Client: The target is a bacterial glycosyl-hydrolase 97 C-terminal oligomerisation domain-containing protein.

Target sequence: MHFAERRGDTTWAHQIASFAIFDSPLLTMAAHPQAVLDNPAADVIKSIPAVWDETIVLPVSGIGELAIFARRTGEVWFLAAMCGPRARTIQVPLSFLGNAQYKASLVRDDKQKADAVVLENKTVQRSDSLTIEMTDGGGFVGRFVAWASRP

Starting minibinder: SKIEEAKKLVKKVKNLKDYAKTVSILFEYLMDFYLDGDKKKADEIKDIFRDFLKDLEDYFEEAKKNQEAYAILLKYVFLVMYN

A model of the two together, with the target as the first chain:
């Protein structure tokens, strides 16, 4: 692992994921103002809290290769990934979710343009898995909000 | 100064807990210098940080047993790799 050598640039999805992964989200956002300003994922970005109630490091993580965390604030979950220099496609079980239907707002890498994102919205539940495709230096964010008809 | 504090902190590391805490502090100092626009001091912190991370593999086995420290190392190593 060549931790001491600088790699290339990160994608917008990686930078947005860093807002949910690092301990100082306001400082991290101030360091990446273009990823915040005029970003189509602004709704997800603005909802990232300063404090988390629970953090789970997903086991597919590896130092210098992939950092992927599930974090909870109240009943809202975020799944955030920073991908290292090797592009990856991973399968992530959503078993960290509660027993409810969730509206998922997904922010994915754009394979054609590093300074862009692909947004996806869908309904999921804890028995589902997500396929996450990330470019080198890429990332992913998903916000999961329990649907109003849950018990 | 934050540069002198950083140099003292890296020398005081005795265990994984100290190591992970020091990584987090180095990140905060780096971000402080970035926000101040002090590129020269930011570069000095990056050099200290990069040199400090040479010892990272010594802590891998211990880190597997401490999720809090592992999470810190997972996230902040990327800072050095991409900055």
């Amino acid at each position: 692992m060549h931790f001491a050598e600088r790699r290339g640039d990160t994608t917008w999805a990686h930078q947005i994921a860093s807002f949910a992964i690092f301990d100082s989200p306001l400082l991290t956002m101030a360091a990446h103002p273009q990823a915040v300003l005029d970003n189509p994922a602004a709704d997800v970005i603005k909802s990232i809290p300063a404090v988390w109630d629970e953090t789970i490091v997903l086991p597919v993580s590896g130092i210098g290769e992939l950092a992927i965390f599930a974090r909870r604030t109240g009943e809202v979950w975020f799944l955030a990934a920073m991908c290292g220099p090797r592009a990856r496609t991973i399968q992530v079980p959503l078993s960290f979710l509660g027993n409810a239907q969730y509206k998922a707002s997904l922010v994915r890498d754009d394979k054609q343009k590093a300074d862009a994102v692909v947004l996806e919205n869908k309904t999921v539940q804890r028995s589902d898995s997500l396929t996450i495709e990330m470019t080198d230096g890429g990332g992913f964010v998903g916000r999961f909000v329990a649907w109003a008809s849950r018990p | 100064s934050k540069i002198e504090e950083a140099k003292k902190l890296v020398k005081k590391v005795k265990n994984l807990k100290d190591y992970a805490k020091t990584v987090s502090i180095l990140f905060e100092y780096l971000m402080d210098f970035y926000l101040d626009g002090d590129k020269k001091k930011a570069d000095e912190i990056k050099d200290i940080f990069r040199d400090f991370l040479k010892d990272l593999e010594d802590y891998f086995e211990e880190a597997k047993k401490n999720q809090e420290a592992y999470a810190i190392l997972l996230k902040y190593v990327f800072l050095v790799m991409y900055n």

Consultant: Every structure and binding effect we discuss is a computational prediction, not a measurement.

Client: Is binding impaired by L79W?

Consultant: Not at all; it's predicted to be enhanced. The starting binder has no reliable placement on the target, whereas the mutant settles with Trp79, on its fourth helix, against target Phe22. The broad indole probably offers that ring more surface than leucine does. This mutant becomes the template.

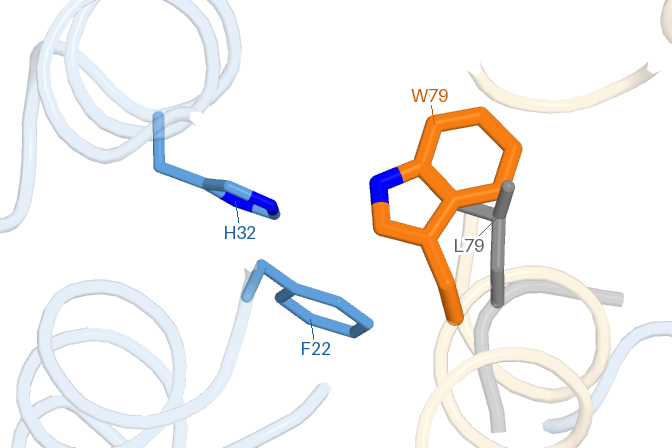
L79W near target Phe22 and His32, with the old side chain gray, the new one orange and target residues blue. Each close-up shows one of several predicted models, with close polar atoms joined by dashes; the description keeps to bonds found in a majority of the models.

Client: Suppose someone swaps in M81Q. Would that be an upgrade for binding?

Consultant: No, a predicted downgrade, so Met81 stays. On helix 4, it lies against target Phe3, Arg7, Gly64 and Pro85. Glutamine keeps the backbone hydrogen bond with Arg7 and adds a bond to Phe3's backbone, but loses Gly64 and Pro85. The new bond apparently cannot repay the lost nonpolar packing.

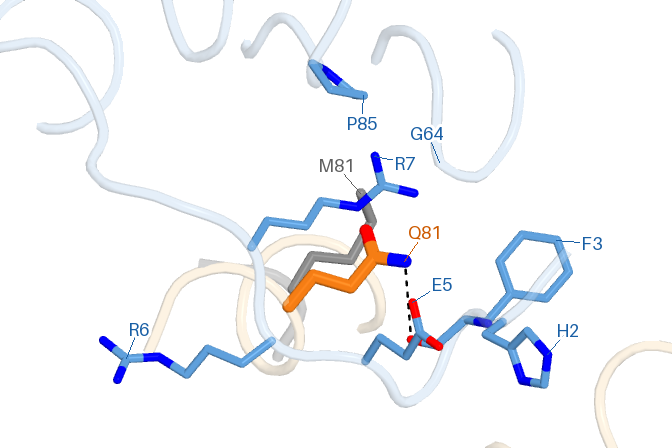
M81Q among target Phe3, Arg7, Gly64 and Pro85.

Client: Would Y82T disrupt binding to the target?

Consultant: Yes, predicted binding is severely disrupted. Binder Tyr82, at the end of helix 4, touches target Arg7, Gly8, Thr10, His14, Gly84 and Gly137. With threonine, presumably too short to span that surface, the binder has no dependable placement. The template keeps tyrosine.

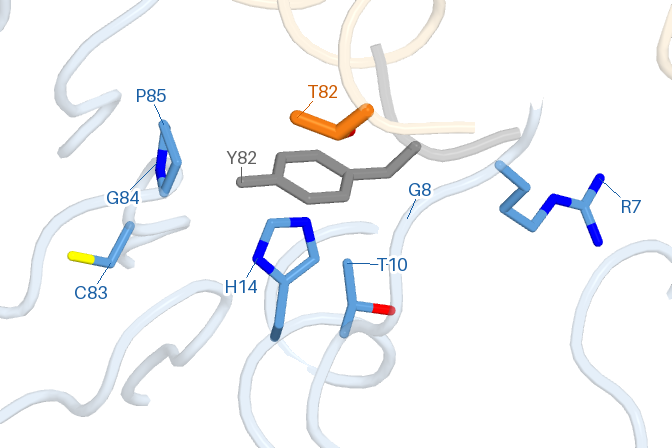
Y82T with target Arg7, Gly8, Thr10, His14 and Gly84.

Client: Weaker or stronger: the binder with A71V and K75E?

Consultant: Weaker, by prediction, so neither is kept. On the template's helix 4, Ala71 meets target Phe69, while Lys75 rests on target Ile21 and Phe22 and forms a salt bridge with Asp23. The mutant's position is uncertain. Glutamate may repel Asp23, or valine may crowd Phe69; the pair doesn't separate these possibilities.

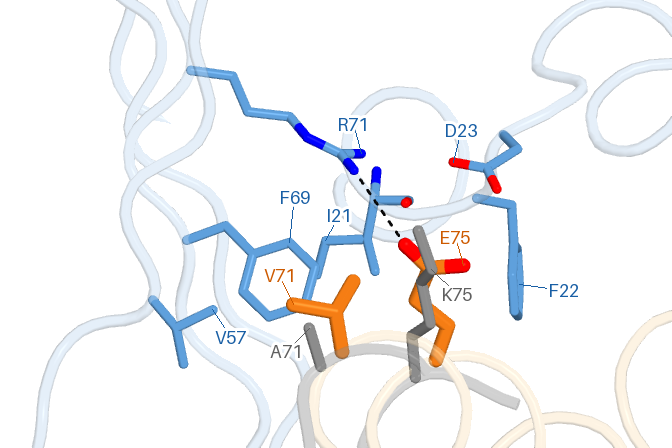
A71V and K75E near target Ile21, Phe22, Asp23 and Phe69.

Client: Does L56F impair binding?

Consultant: Yes, modelled binding is impaired, and the template stands. Leu56, on binder helix 3, touches target Phe3 and Ile63; phenylalanine retains only Ile63. Binder Phe27 also loses target Phe22, and binder Arg50 loses target Glu5 and Arg6, suggesting that the bulkier ring disturbs the wider fit.

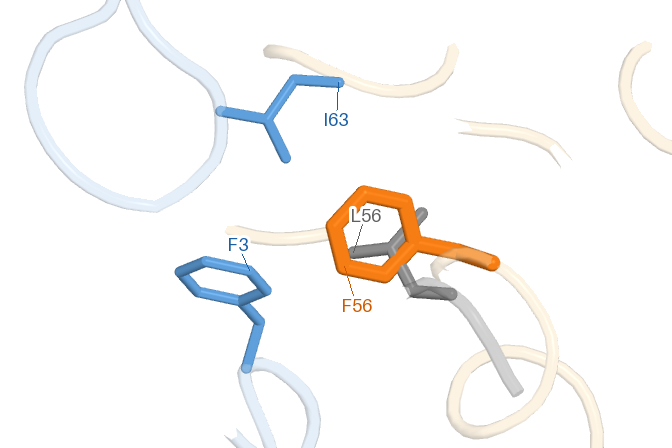
L56F beside target Phe3 and Ile63.

Client: Suppose E57D goes in. Is that an upgrade?

Consultant: No, a computed downgrade, so Glu57 stays. From helix 3 it reaches target Phe3, whereas aspartate only grazes Phe3 and Met1. Binder Arg50 and Tyr70 lose some packing too. The charge is unchanged, so shorter reach is the likely cause.

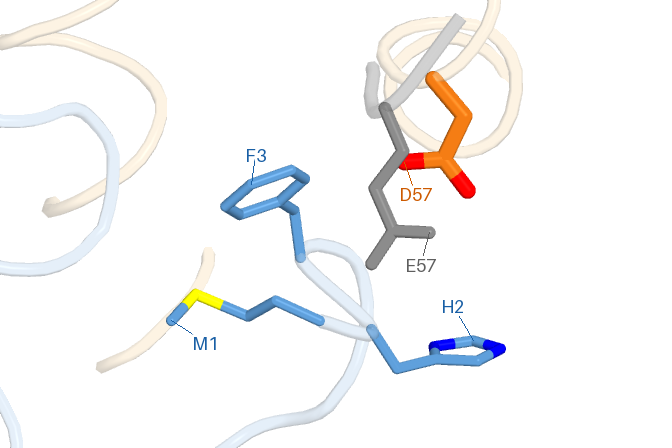
E57D near target Met1, His2 and Phe3.

Client: Would Y70Q with N83E disrupt binding?

Consultant: Yes, binding is expected to suffer, and both are dropped. Tyr70, on helix 4, covers target Val57 and Ile63 and hydrogen-bonds to the backbone of Ser61; glutamine merely brushes Ser61. At the binder's tail, Glu83 keeps asparagine's hydrogen bond to target His32 and adds one from its backbone to target Arg6. Lost packing at position 70 is a plausible cause, but neither substitution is tested alone.

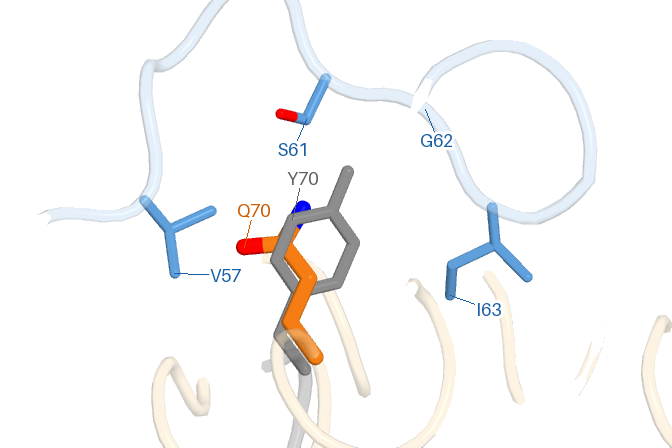
Y70Q with target Val57, Ser61 and Ile63.

Client: Weaker or stronger with L74I and F78K?

Consultant: Far weaker in the prediction, with no trustworthy placement, so the template is unchanged. Both sit on helix 4. Leu74 nestles against target Ser61, Gly62, Ile63, Ala67 and Phe69, and Phe78 against target His14, Gly64 through Ala67, and Met82 through Gly84. Burying lysine's charge there is probably costly, though isoleucine's branching may also matter.

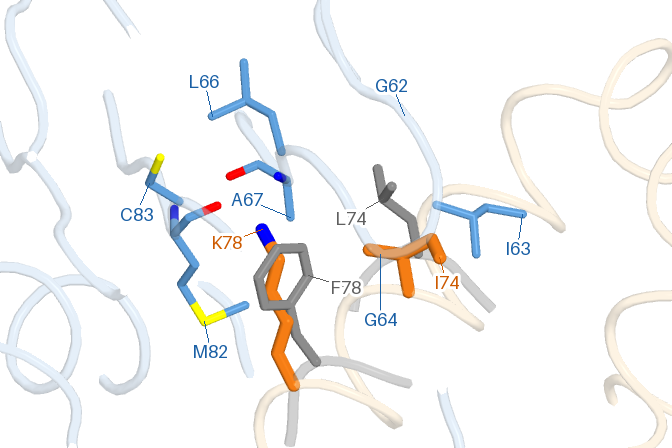
L74I and F78K, laid onto the template's pose, with target Ile63, Leu66, Ala67 and Met82.

Client: Is binding impaired by Y70I plus F78Q?

Consultant: Yes, heavily, according to the prediction; neither carries forward. The binder again lacks a convincing position. Isoleucine cannot make tyrosine's side-chain hydrogen bond to target Ser61, and glutamine puts a polar amide where Phe78 meets target Leu66 and Met82. Either could contribute.

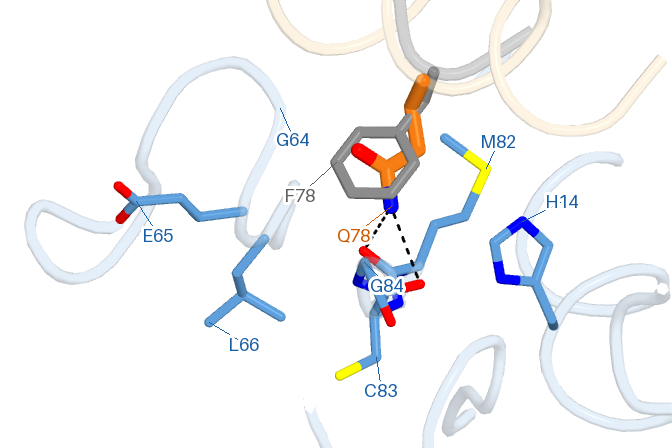
F78Q among target His14, Gly64, Leu66 and Met82.

Client: Would swapping in L56A be an upgrade?

Consultant: Yes, a predicted upgrade, and the new template. Alanine gives up leucine's contacts with target Phe3 and Ile63 and makes no lasting ones itself. Elsewhere, binder Lys75 is no longer near the like-charged target Arg71, but binder Tyr76 loses a hydrogen bond to target Asp23. The contacts don't clearly explain the gain. Since phenylalanine fares worse here, less bulk may let the binder seat better.

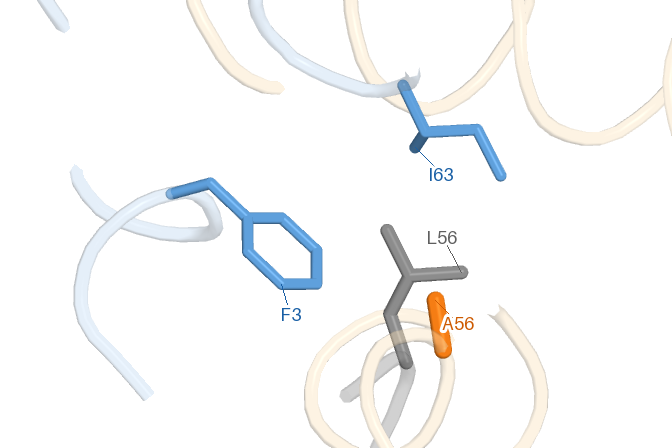
L56A beside target Phe3 and Ile63.

Client: Would L53F together with L73V disrupt binding?

Consultant: Yes, computed binding falls, so both are left out. Leu53, on helix 3, only skims target Phe3, and phenylalanine finds no stable contact. On helix 4, Val73 touches target Ile63 just as Leu73 does. These small differences leave the loss unexplained.

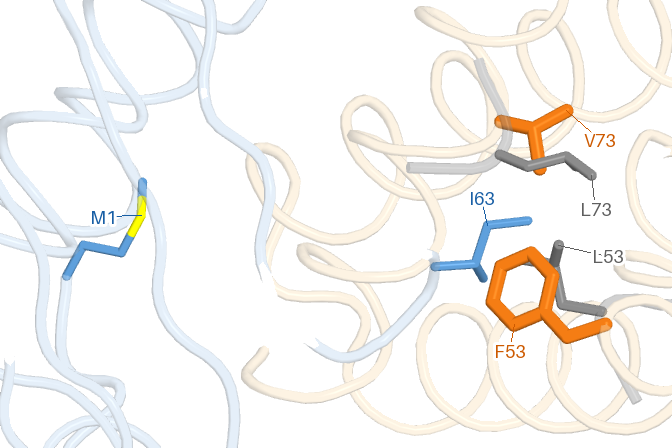
L53F and L73V near target Met1 and Ile63.

Client: Weaker or stronger: the F78Y mutant?

Consultant: Much weaker, as modelled, and it isn't kept. Binder Phe78 fits among target residues including Gly64, Leu66 and Met82, but one added hydroxyl leaves the binder without a reliable placement. The pocket seems to lack either room or a partner for that polar group.

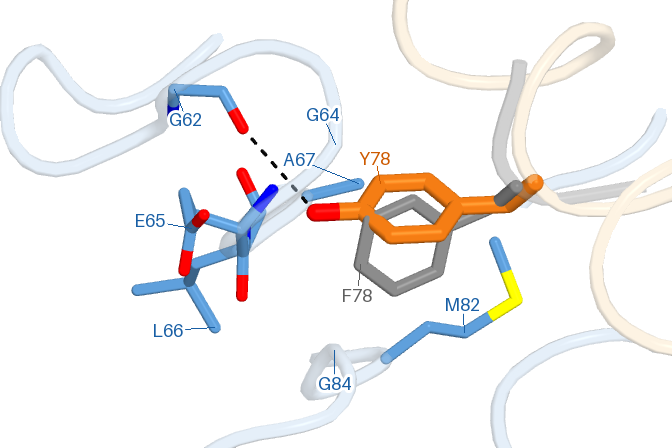
F78Y with target Gly64, Leu66, Ala67 and Met82.

Client: Is binding impaired by F78L?

Consultant: Not at all; predicted binding is enhanced, making this the template. Leu78 keeps target Gly64, Leu66 and Met82 and picks up Ala67, which binder Leu74 relinquishes. It gives up target His14, Glu65, Cys83 and Gly84, while binder Tyr82 gains a hydrogen bond to Gly84's backbone. A smaller hydrophobic side chain may fill the pocket while letting that tyrosine settle.

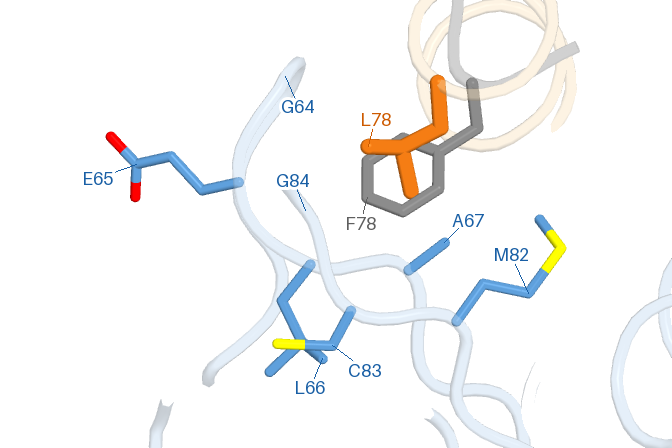
F78L among target Gly64, Leu66, Ala67, Met82 and Gly84.

Client: Suppose someone puts in Y82S. An upgrade?

Consultant: No, a large predicted downgrade, so Tyr82 stays. Serine loses the ring's packing against target Thr10, Gly84 and Gly137, along with the Gly84 hydrogen bond. It makes only glancing contacts, and the binder shifts. As with threonine, a hydroxyl on a short side chain seems no substitute for tyrosine.

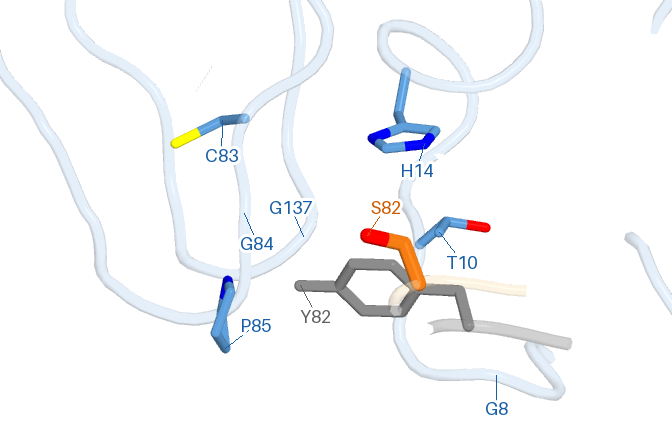
Y82S near target Thr10, His14, Gly84 and Gly137.

Client: Would F60E with Y70M disrupt binding?

Consultant: No, the pair enhances modelled binding and joins the template. Glu60, on helix 3, still touches target Ile63 as phenylalanine does, and adds a hydrogen bond to its backbone. Met70 keeps Ile63 but loses target Val57 and Ser61. Meanwhile, binder Gln67 gains packing against target Ile56 and a hydrogen bond to Val57's backbone. The new bonds may outweigh the losses, but neither substitution can be credited alone.

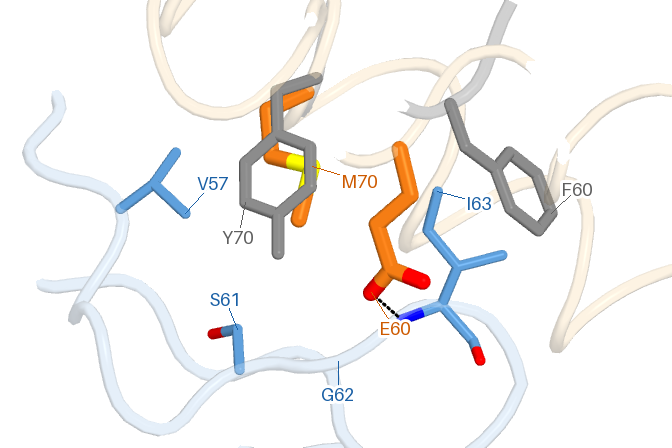
F60E and Y70M with target Val57, Ser61 and Ile63.

Client: Weaker or stronger with L78V?

Consultant: Weaker, by prediction, so Leu78 stays. Valine retains target Met82 but loses Gly64, Leu66 and Ala67, and binder Gln67 loses a hydrogen bond to target Thr55's backbone. Valine is hydrophobic but probably too short for this pocket.

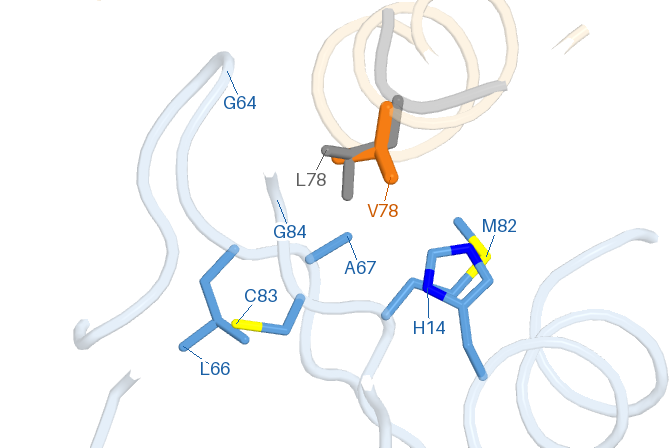
L78V among target Gly64, Leu66, Ala67 and Met82.

Client: Which design comes out best overall?

Consultant: The one carrying L56A, F60E, Y70M, F78L and L79W. It is predicted to bind far better than the start, with a confidently modelled interface.

Its sequence: SKIEEAKKLVKKVKNLKDYAKTVSILFEYLMDFYLDGDKKKADEIKDIFRDFLKDAEDYEEEAKKNQEAMAILLKYVLWVMYN

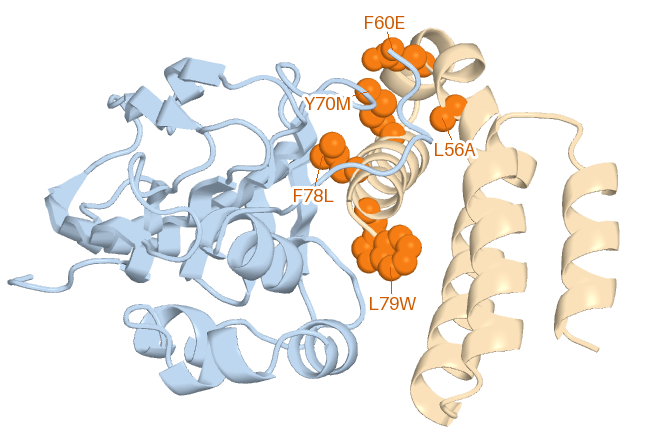
The final complex, with the target pale blue, the binder pale orange and side chains that differ from the start as orange spheres.

Client: What does this target want from a binder?

Consultant: The predictions favor a largely hydrophobic face on helix 4. Binder Leu74 lies against target Ile63, Ala67 and Phe69, and position 78 suits a medium-sized nonpolar side chain beside target Leu66 and Met82: leucine beats phenylalanine and valine, while tyrosine fares badly. They also favor tryptophan at binder position 79 against target Phe22, methionine at 81 reaching target Gly64 and Pro85, and tyrosine at 82 along target Thr10 and Gly84.

Around that core, binder Glu60 and Gln67 hydrogen-bond to the target's backbone, Met70 touches target Ile63, and Ala71 and Lys75 meet target Phe69 and Phe22 respectively, though none is tested alone. On helix 3, the predictions prefer small alanine at 56 and glutamate over aspartate at 57. They argue against bulk at 56, polar or charged groups at 78, glutamine at 81 and short side chains at 82.